The starting design is a 93-residue helical minibinder that rests against the strands of its target, the large ribosomal subunit protein uL24 from a Legionellales bacterium.

Target sequence: MAMNKIQKSDTVVVLAGKEKGKTGVVQKLDGDYAVVEGLNMLTHYVKRDQQRGTEGALKKMEAPIHLSNLAYYDTKEKKPVKIGFKVLSDGAKIRYNKRTKKEVGK

Starting design: SFDELKRRAVEAMRRLAASQGQTLSDAEARAILSAEDPMEALQIAGNIGLQHMGGRSDAPEFRRNMRDLFRILGVDPSEMEPFIHILAMVARQ

Folding the sequences together gives this model.
Amino acid sequence: MAMNKIQKSDTVVVLAGKEKGKTGVVQKLDGDYAVVEGLNMLTHYVKRDQQRGTEGALKKMEAPIHLSNLAYYDTKEKKPVKIGFKVLSDGAKIRYNKRTKKEVGK
Amino acid sequence: SFDELKRRAVEAMRRLAASQGQTLSDAEARAILSAEDPMEALQIAGNIGLQHMGGRSDAPEFRRNMRDLFRILGVDPSEMEPFIHILAMVARQ
């Protein structure tokens, strides 16, 4: 099954590491990693822009988090959710909350 | 002291830049020295190093440099490979 349990715009919770227990919205996916708004901030050096002549500067940005360290977070139940997949009668694949059996992510 | 560890990190970074026929700039050195803790220093230096490598995170010179930085700054070497992967992903943005 090629469908990911976690997708862009989902709310997720971090399961391990320094950000454990924090939640945020997935901004993008890149392979087995997700960038989550406001989480896993790192400092990086932005090199001088030769076109503009600006000097180099330090910038904060979200670093990717491995998907194994993330879970879909149900904002109403305020807890992580185990995700299942099923195929509807029209052939559409959906994600659903395994406990409630309700579709997630709209 | 942490200032001394950062100076050693800068020296390692000068060697990396030189290996690519380049020079570590004063601005780059100051950025590394401005770090407030070992992890931040590693983030800054690693990002700068990857820029000097033209993004080639798999190059032996870069990986040797990263190992040196982890050792100098006292960061667990088992975290190096995941860290390099993250640096490469950030650099693509």

Helices 2 and 3 of the binder cover the target stretch from Leu42 to Lys47, along with Leu58 and Lys60. Helix 5 lies over a second target patch formed by Asp30, Tyr33, Met61 and Pro64. All structures and binding effects described here are computed, not measured. Each candidate is made from the working design, the best one so far, and compared with it.

The first candidate, M39E, changes a helix 3 methionine that has no steady contact with the target. Introducing it is predicted to leave binding about the same. The glutamate only grazes target Lys18, probably too lightly for the opposite charges to matter, and the mutation is not kept.

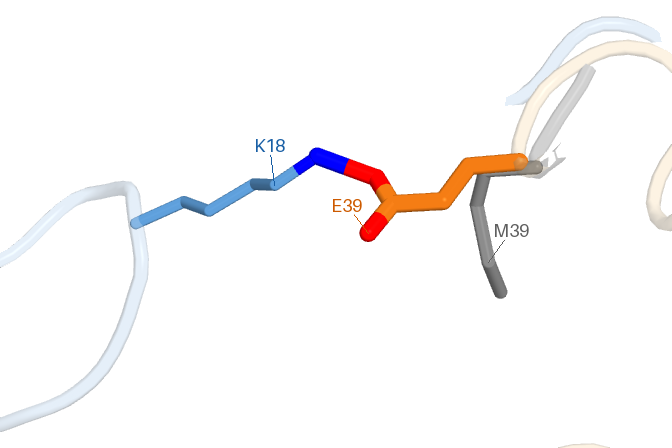
M39E near target Lys18, with the old side chain in gray, the new one in orange and target residues in blue. Dashes in these pictures mark polar contacts in a single prediction; the discussion ignores those that don't recur across predictions.

In E28K/A31F/I86K, the original Glu28 touches target Tyr45, Ala31 touches target Tyr45 and Leu58, and Ile86 touches target Tyr33 and Pro64. With these mutations, the binder is expected to hold the target more loosely. It adopts a different pose, with Phe31 against target Lys86, Ile94 and Tyr96 and neither new lysine steadily engaged. Disturbing both patches at once may be what displaces it.

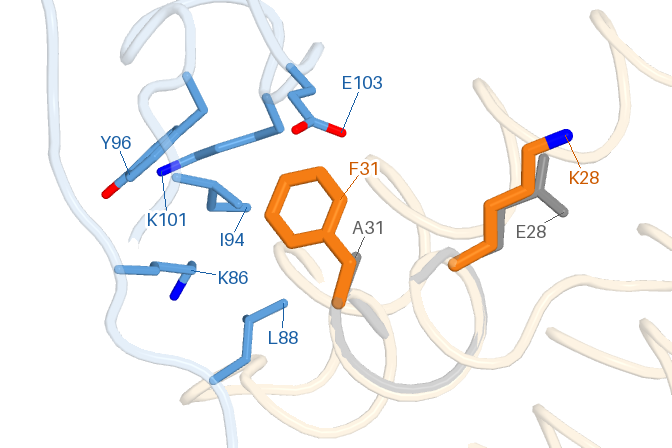
A31F and E28K with the designs superimposed, near target Lys86, Ile94 and Tyr96.

A31K/N47M/I48L/V90M again changes Ala31, along with Ile48, which rests on target Tyr45, and Val90, which rests on target Met61. Binder Asn47 lies against target His44 and hydrogen-bonds to the Tyr45 backbone. The prediction places this candidate far below the working design. No reliable binding arrangement emerges, so the loss cannot be traced to any one mutation.

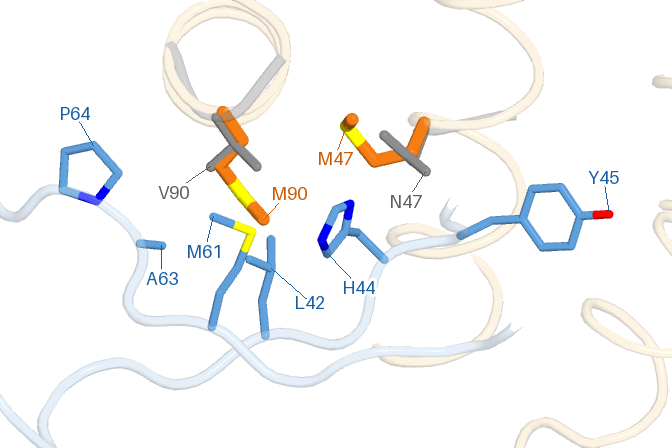
V90M and N47M overlaid on the earlier pose, near target His44, Tyr45 and Met61.

N47F changes only that asparagine, the neighbor of target His44 and partner of the Tyr45 backbone. The variant is predicted to be better able to bind. The hydrogen bond is gone, but the ring spreads across target Leu42, Thr43 and His44, and the extra buried surface probably more than repays the loss. This becomes the working design.

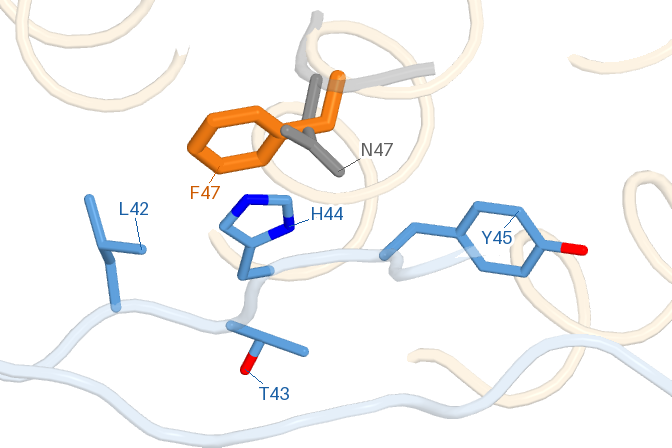
N47F beside target Leu42, Thr43, His44 and Tyr45.

F47Y adds a hydroxyl to the ring that covers target Leu42, Thr43 and His44. The variant is modelled as a far weaker binder, with no dependable placement on the target. The tip of the ring may have no room for a hydroxyl, or no partner to compensate for burying it. Phe47 stays.

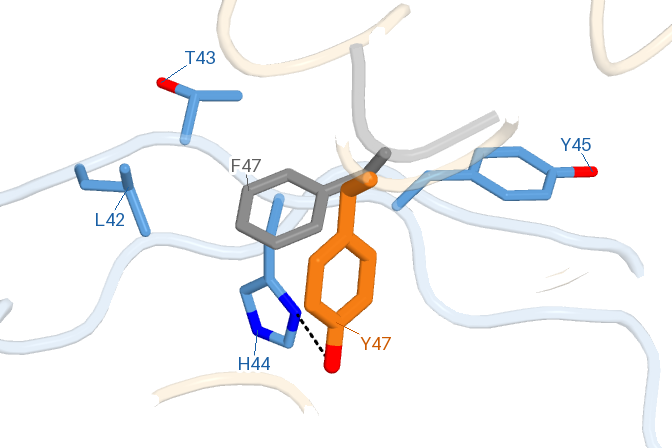
F47Y beside target Leu42, Thr43, His44 and Tyr45.

A31V/F47H/Q93D replaces the same ring, enlarges Ala31 beside target Tyr45 and Leu58, and changes the terminal Gln93, which now hydrogen-bonds to target Lys28. The computed effect on binding is a large reduction, and the complex is too uncertain to interpret. A polar ring at binder position 47 is a plausible cause, given the tyrosine result, but it is not isolated here.

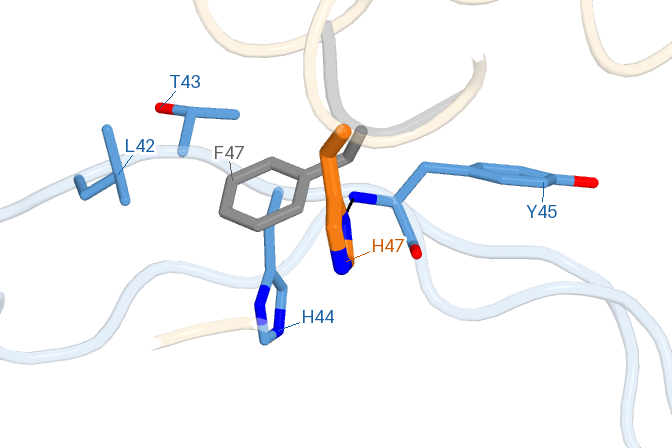
F47H beside target Leu42, Thr43, His44 and Tyr45.

Q43M/I44F/H85Q/Q93Y reaches both patches. Binder Gln43 touches target Leu42 and bonds to the Thr43 backbone, Ile44 contacts target Thr43 and Leu58, His85 meets target Tyr33, and Gln93 bonds to target Lys28. Introducing these mutations is predicted to lower binding sharply, leaving no trustworthy pose. Methionine cannot make the glutamine's hydrogen bond and phenylalanine may crowd its site, though neither explanation is tested separately.

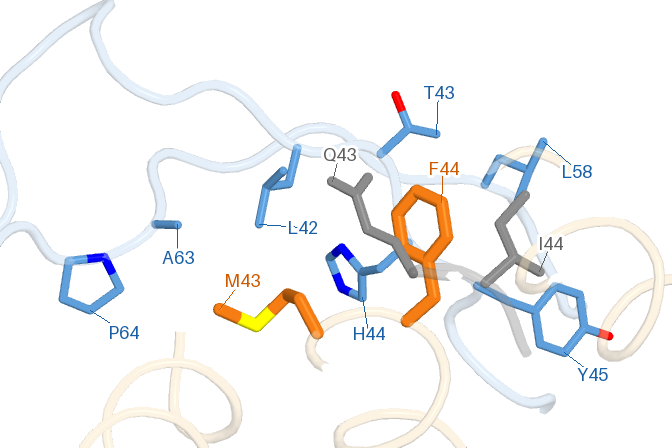
I44F and Q43M near target Leu42, Thr43 and Leu58.

In E28D/E40H/I48L, the outgoing Glu28 and Ile48 both lean on target Tyr45, while Glu40 hydrogen-bonds to target Thr43 and forms a salt bridge with Lys60. Once these are replaced, the binder is expected to bind far more loosely. It has no well-defined position on the target. Losing the Glu40 charge could contribute, as could reshaping the surface around target Tyr45.

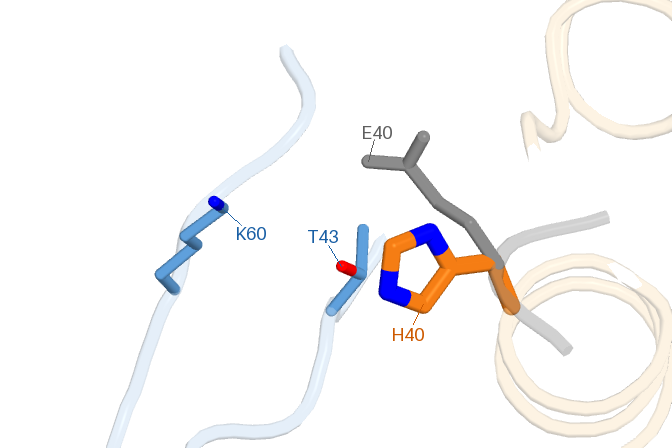
E40H near target Thr43 and Lys60.

A27D/Q51E/Q93Y changes Ala27, which just brushes target Tyr45, Gln51, which bonds to that residue's backbone, and Gln93, the partner of target Lys28. The prediction places it above the working design. Asp27 still only brushes target Tyr45, but Glu51 forms a salt bridge with target Lys47, and Tyr93 lies against target Lys28 and Val35 while hydrogen-bonding to Asp30. These gains seem to outweigh the lost hydrogen bonds and Phe47's lost contact with target Thr43. All three mutations are carried forward.

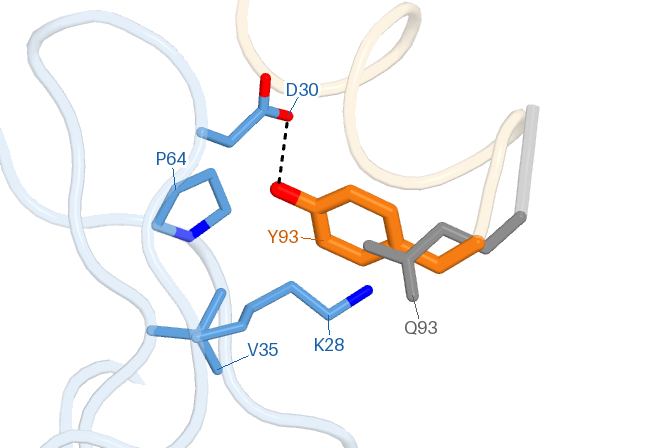
Q93Y among target Lys28, Asp30, Val35 and Pro64.

M89N replaces a helix 5 methionine that spans target Asp30, Tyr33 and Pro64. The variant is predicted to be much less able to bind. The shorter, polar asparagine scarcely reaches target Pro64. Binder Ile86 also loses target Tyr33 and Pro64, and Arg92 loses its salt bridge to target Asp30, which suggests that the methionine seats this whole stretch of helix.

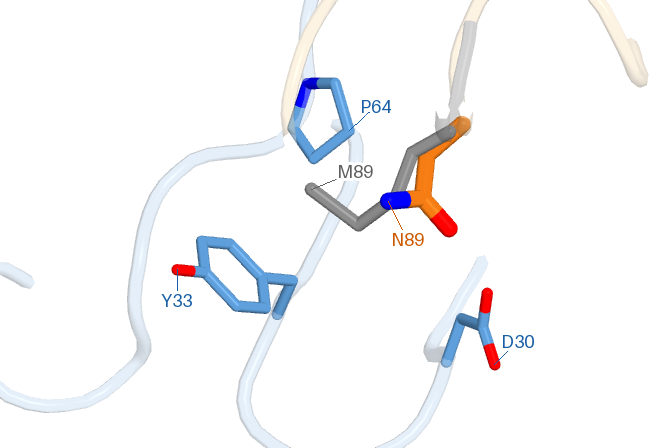
M89N beside target Asp30, Tyr33 and Pro64.

Of the residues changed in A59S/P82E/H85R/L87I, only His85 has a steady target contact, with Tyr33. This variant is modelled as a stronger binder than the working design. Glu82 rests against target Tyr33 and hydrogen-bonds to it, Arg85 keeps contact with that ring, and Ser59 and Ile87 make no steady contact. Binder Phe47 regains target Thr43, and Val90 picks up target Leu42. Better enclosure of the tyrosine may explain the gain, although the mutations are not separated, and all four are kept.

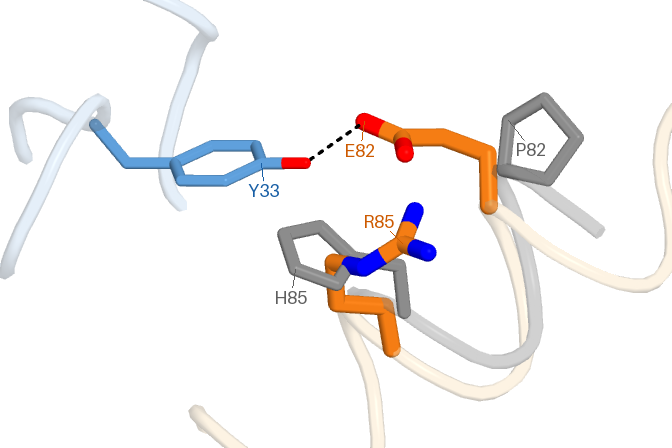
H85R and P82E around target Tyr33.

E28I/E40T/Y93R replaces Glu28 on target Tyr45, Glu40 at target Thr43 and Lys60, and Tyr93 at target Lys28, Asp30 and Val35. The computed effect is a reduction in binding. Ile28 and Thr40 still touch their respective neighbors, target Tyr45 and Thr43, but the polar bonds of Glu40 disappear, and Arg93 turns to the backbone of target Glu62. Binder Asp27 exchanges a salt bridge with target Arg48, present in the working design, for a hydrogen bond to target Tyr45. The new bonds apparently fall short of replacing the old ones.

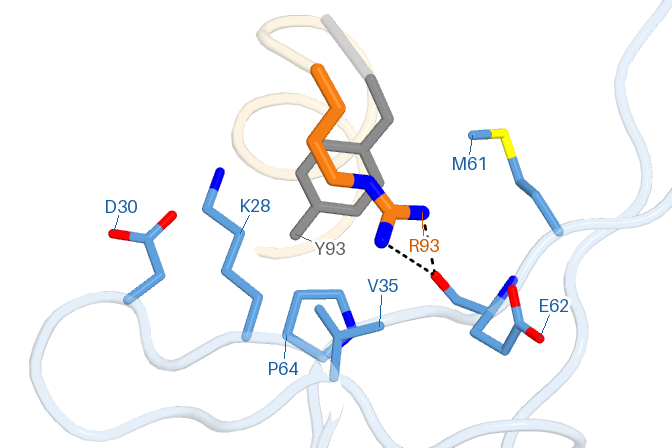
Y93R near target Lys28, Asp30, Val35 and Glu62.

I86M changes the isoleucine that sits against target Tyr33 and Pro64. Introducing it is predicted to lower binding. Methionine makes only glancing contact with target Asn40, Ala63 and Pro64, while binder Glu82 and Val90 lose their packing against target Tyr33 and Leu42, respectively. Both side chains are hydrophobic, so the compact, branched shape of isoleucine is probably what matters.

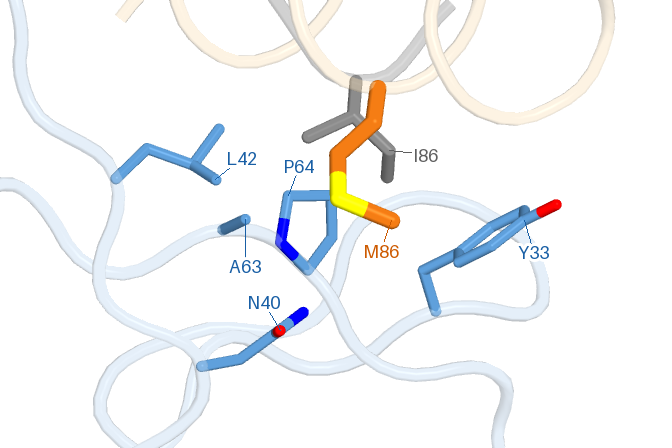
I86M among target Tyr33, Asn40, Ala63 and Pro64.

Y93Q restores the original terminal residue in place of the tyrosine that contacts target Lys28, Asp30 and Val35. With glutamine back, the binder is expected to bind more loosely. Gln93 touches only target Lys28. This single change shows that the tyrosine helps in the model, probably through both its broad ring and its hydrogen bond.

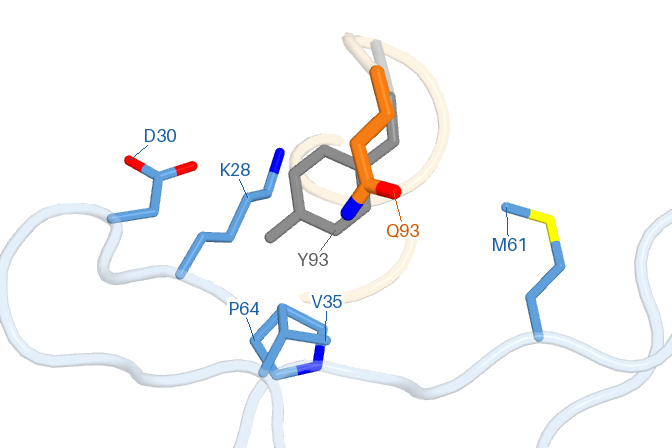
Y93Q near target Lys28, Asp30 and Val35.

I44T alters the helix 3 isoleucine lying on target Thr43 and Leu58. The prediction places it below the working design. Threonine merely skims target Thr43, Tyr45 and Leu58. It keeps the branching of isoleucine but is smaller and more polar, so it likely leaves this hydrophobic spot underfilled.

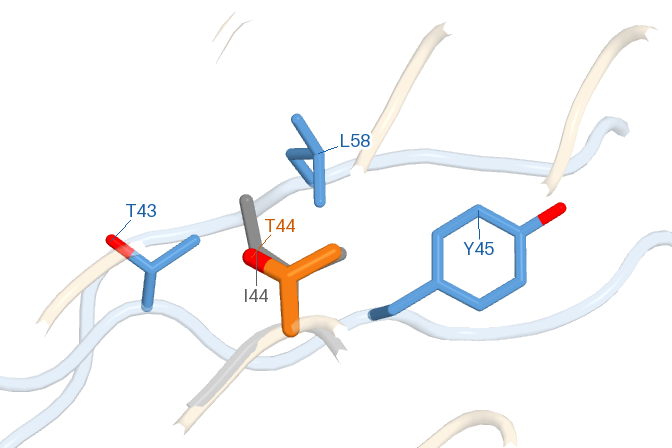
I44T near target Thr43, Tyr45 and Leu58.

A31L/I44L/E51I changes that isoleucine again, together with Ala31 on target Tyr45 and Glu51, which now simply rests against target Lys47. The variant is predicted to be less able to bind. Leu31 reaches target Tyr45 and Leu58, and Ile51 meets Tyr45, but Leu44 holds only target Thr43. Binder Glu28, Phe47 and Val90 each give up some contact, hinting that the added hydrophobic bulk shifts the helices.

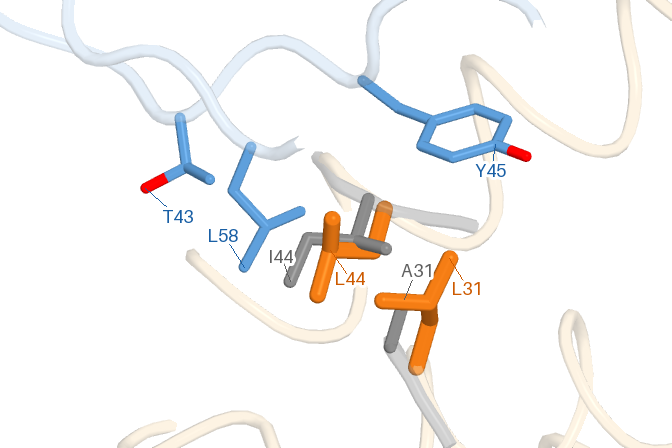
I44L and A31L near target Thr43, Tyr45 and Leu58.

D27Y/Q43R/E82R/Y93S replaces residues that make polar bonds across the interface: Asp27 to target Arg48, Gln43 to the target Thr43 backbone, Glu82 to target Tyr33 and Tyr93 to target Asp30. It is modelled as a far weaker binder, without a credible pose. Removing acids and adding arginines may suit this lysine-rich target poorly, but the individual costs are unknown.

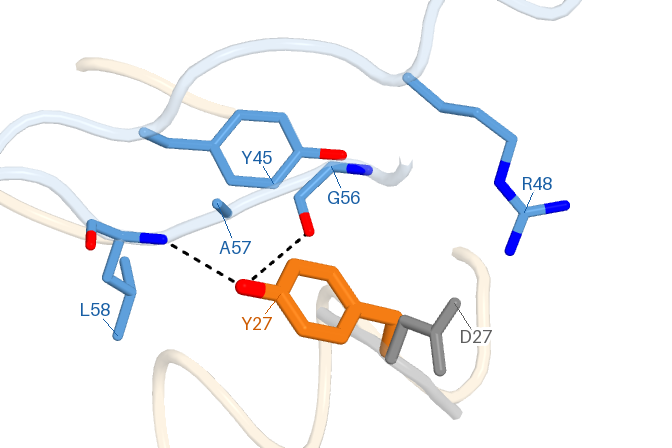
D27Y near target Tyr45, Arg48 and Leu58.

S34D changes a helix 2 serine in faint contact with target Leu58. Its computed effect on binding is roughly neutral. The aspartate finds no steady partner, suggesting that this position contributes little with either residue, and the serine stays.

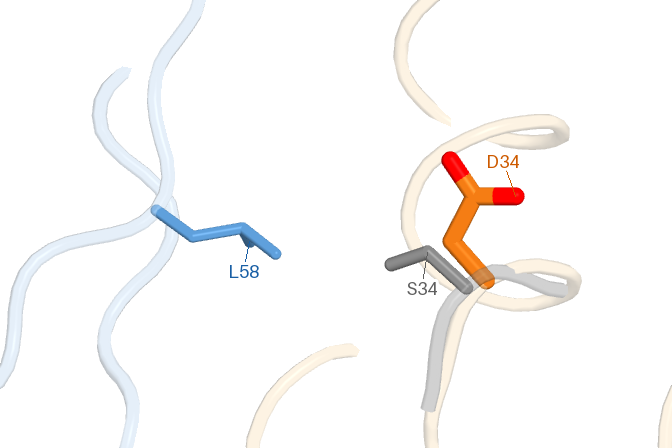
S34D near target Leu58.

A31V/E40K/F47L/Y93F changes Ala31 on target Tyr45, Glu40 at target Thr43 and Lys60, Phe47 over target Leu42 to His44, and Tyr93 at target Lys28, Asp30 and Val35. Introducing these mutations is predicted to lower binding. Val31 adds target Leu58, and Phe93 adds target Met61 and Pro64 but cannot hydrogen-bond to Asp30. Lys40 loses the glutamate's polar bonds, Leu47 no longer reaches target Thr43, and Val90 slips off target Leu42 and Ala63. The extra hydrophobic contact apparently does not cover these losses.

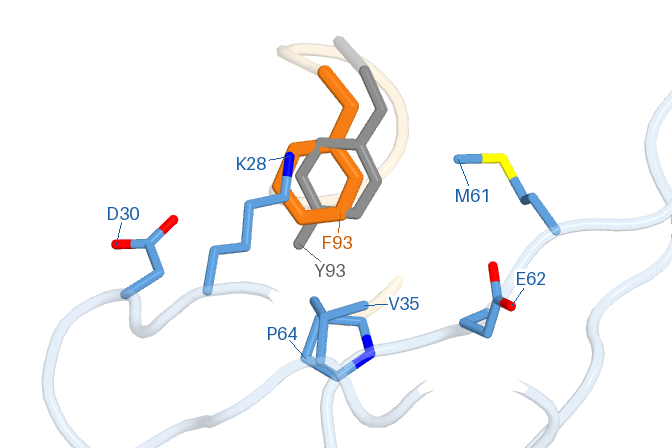
Y93F near target Lys28, Asp30, Val35, Met61 and Pro64.

The best design overall therefore carries A27D/N47F/Q51E/A59S/P82E/H85R/L87I/Q93Y. It is predicted to bind far better than the starting design, with a confidently modelled interface.

Final design: SFDELKRRAVEAMRRLAASQGQTLSDDEARAILSAEDPMEALQIAGFIGLEHMGGRSDSPEFRRNMRDLFRILGVDPSEMEEFIRIIAMVARY

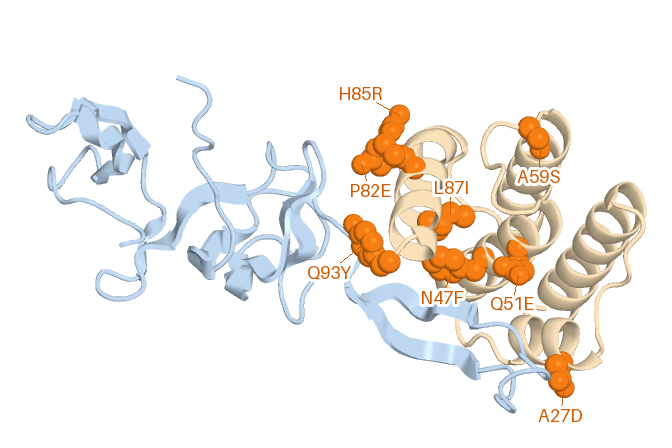
The final complex, with the target in pale blue, the binder in pale orange and side chains that differ from the start as orange spheres.

For this target, the predictions favor closely fitted hydrophobic side chains on two patches. On helix 3, they favor phenylalanine at position 47 over target Leu42 to His44, and isoleucine at 44 against target Thr43 and Leu58. On helix 5, they favor a branched isoleucine at 86 and a long methionine at 89 against target Tyr33 and Pro64. Tyrosine at 93 extends that patch to target Lys28 and Val35 and bonds to Asp30. Single mutations support each of these choices.

The evidence for the surrounding residues is less direct. The favored design has Glu28, Ala31 and Ile48 around target Tyr45, Val90 on target Met61, and Glu82 and Arg85 around target Tyr33. Its acids Asp27, Glu40 and Glu51 face target Arg48, Lys60 and Lys47, respectively, while Gln43 bonds to the target backbone and Arg92 pairs with target Asp30.

The predictions argue against a hydroxyl on the ring at binder position 47, small polar residues at 44 or 89, methionine at 86 and glutamine at 93. Every candidate that enlarges Ala31 or replaces Glu40 also fares worse, though always alongside other mutations. Adding an acid at the fringe, at binder position 34 or 39, brings no predicted gain.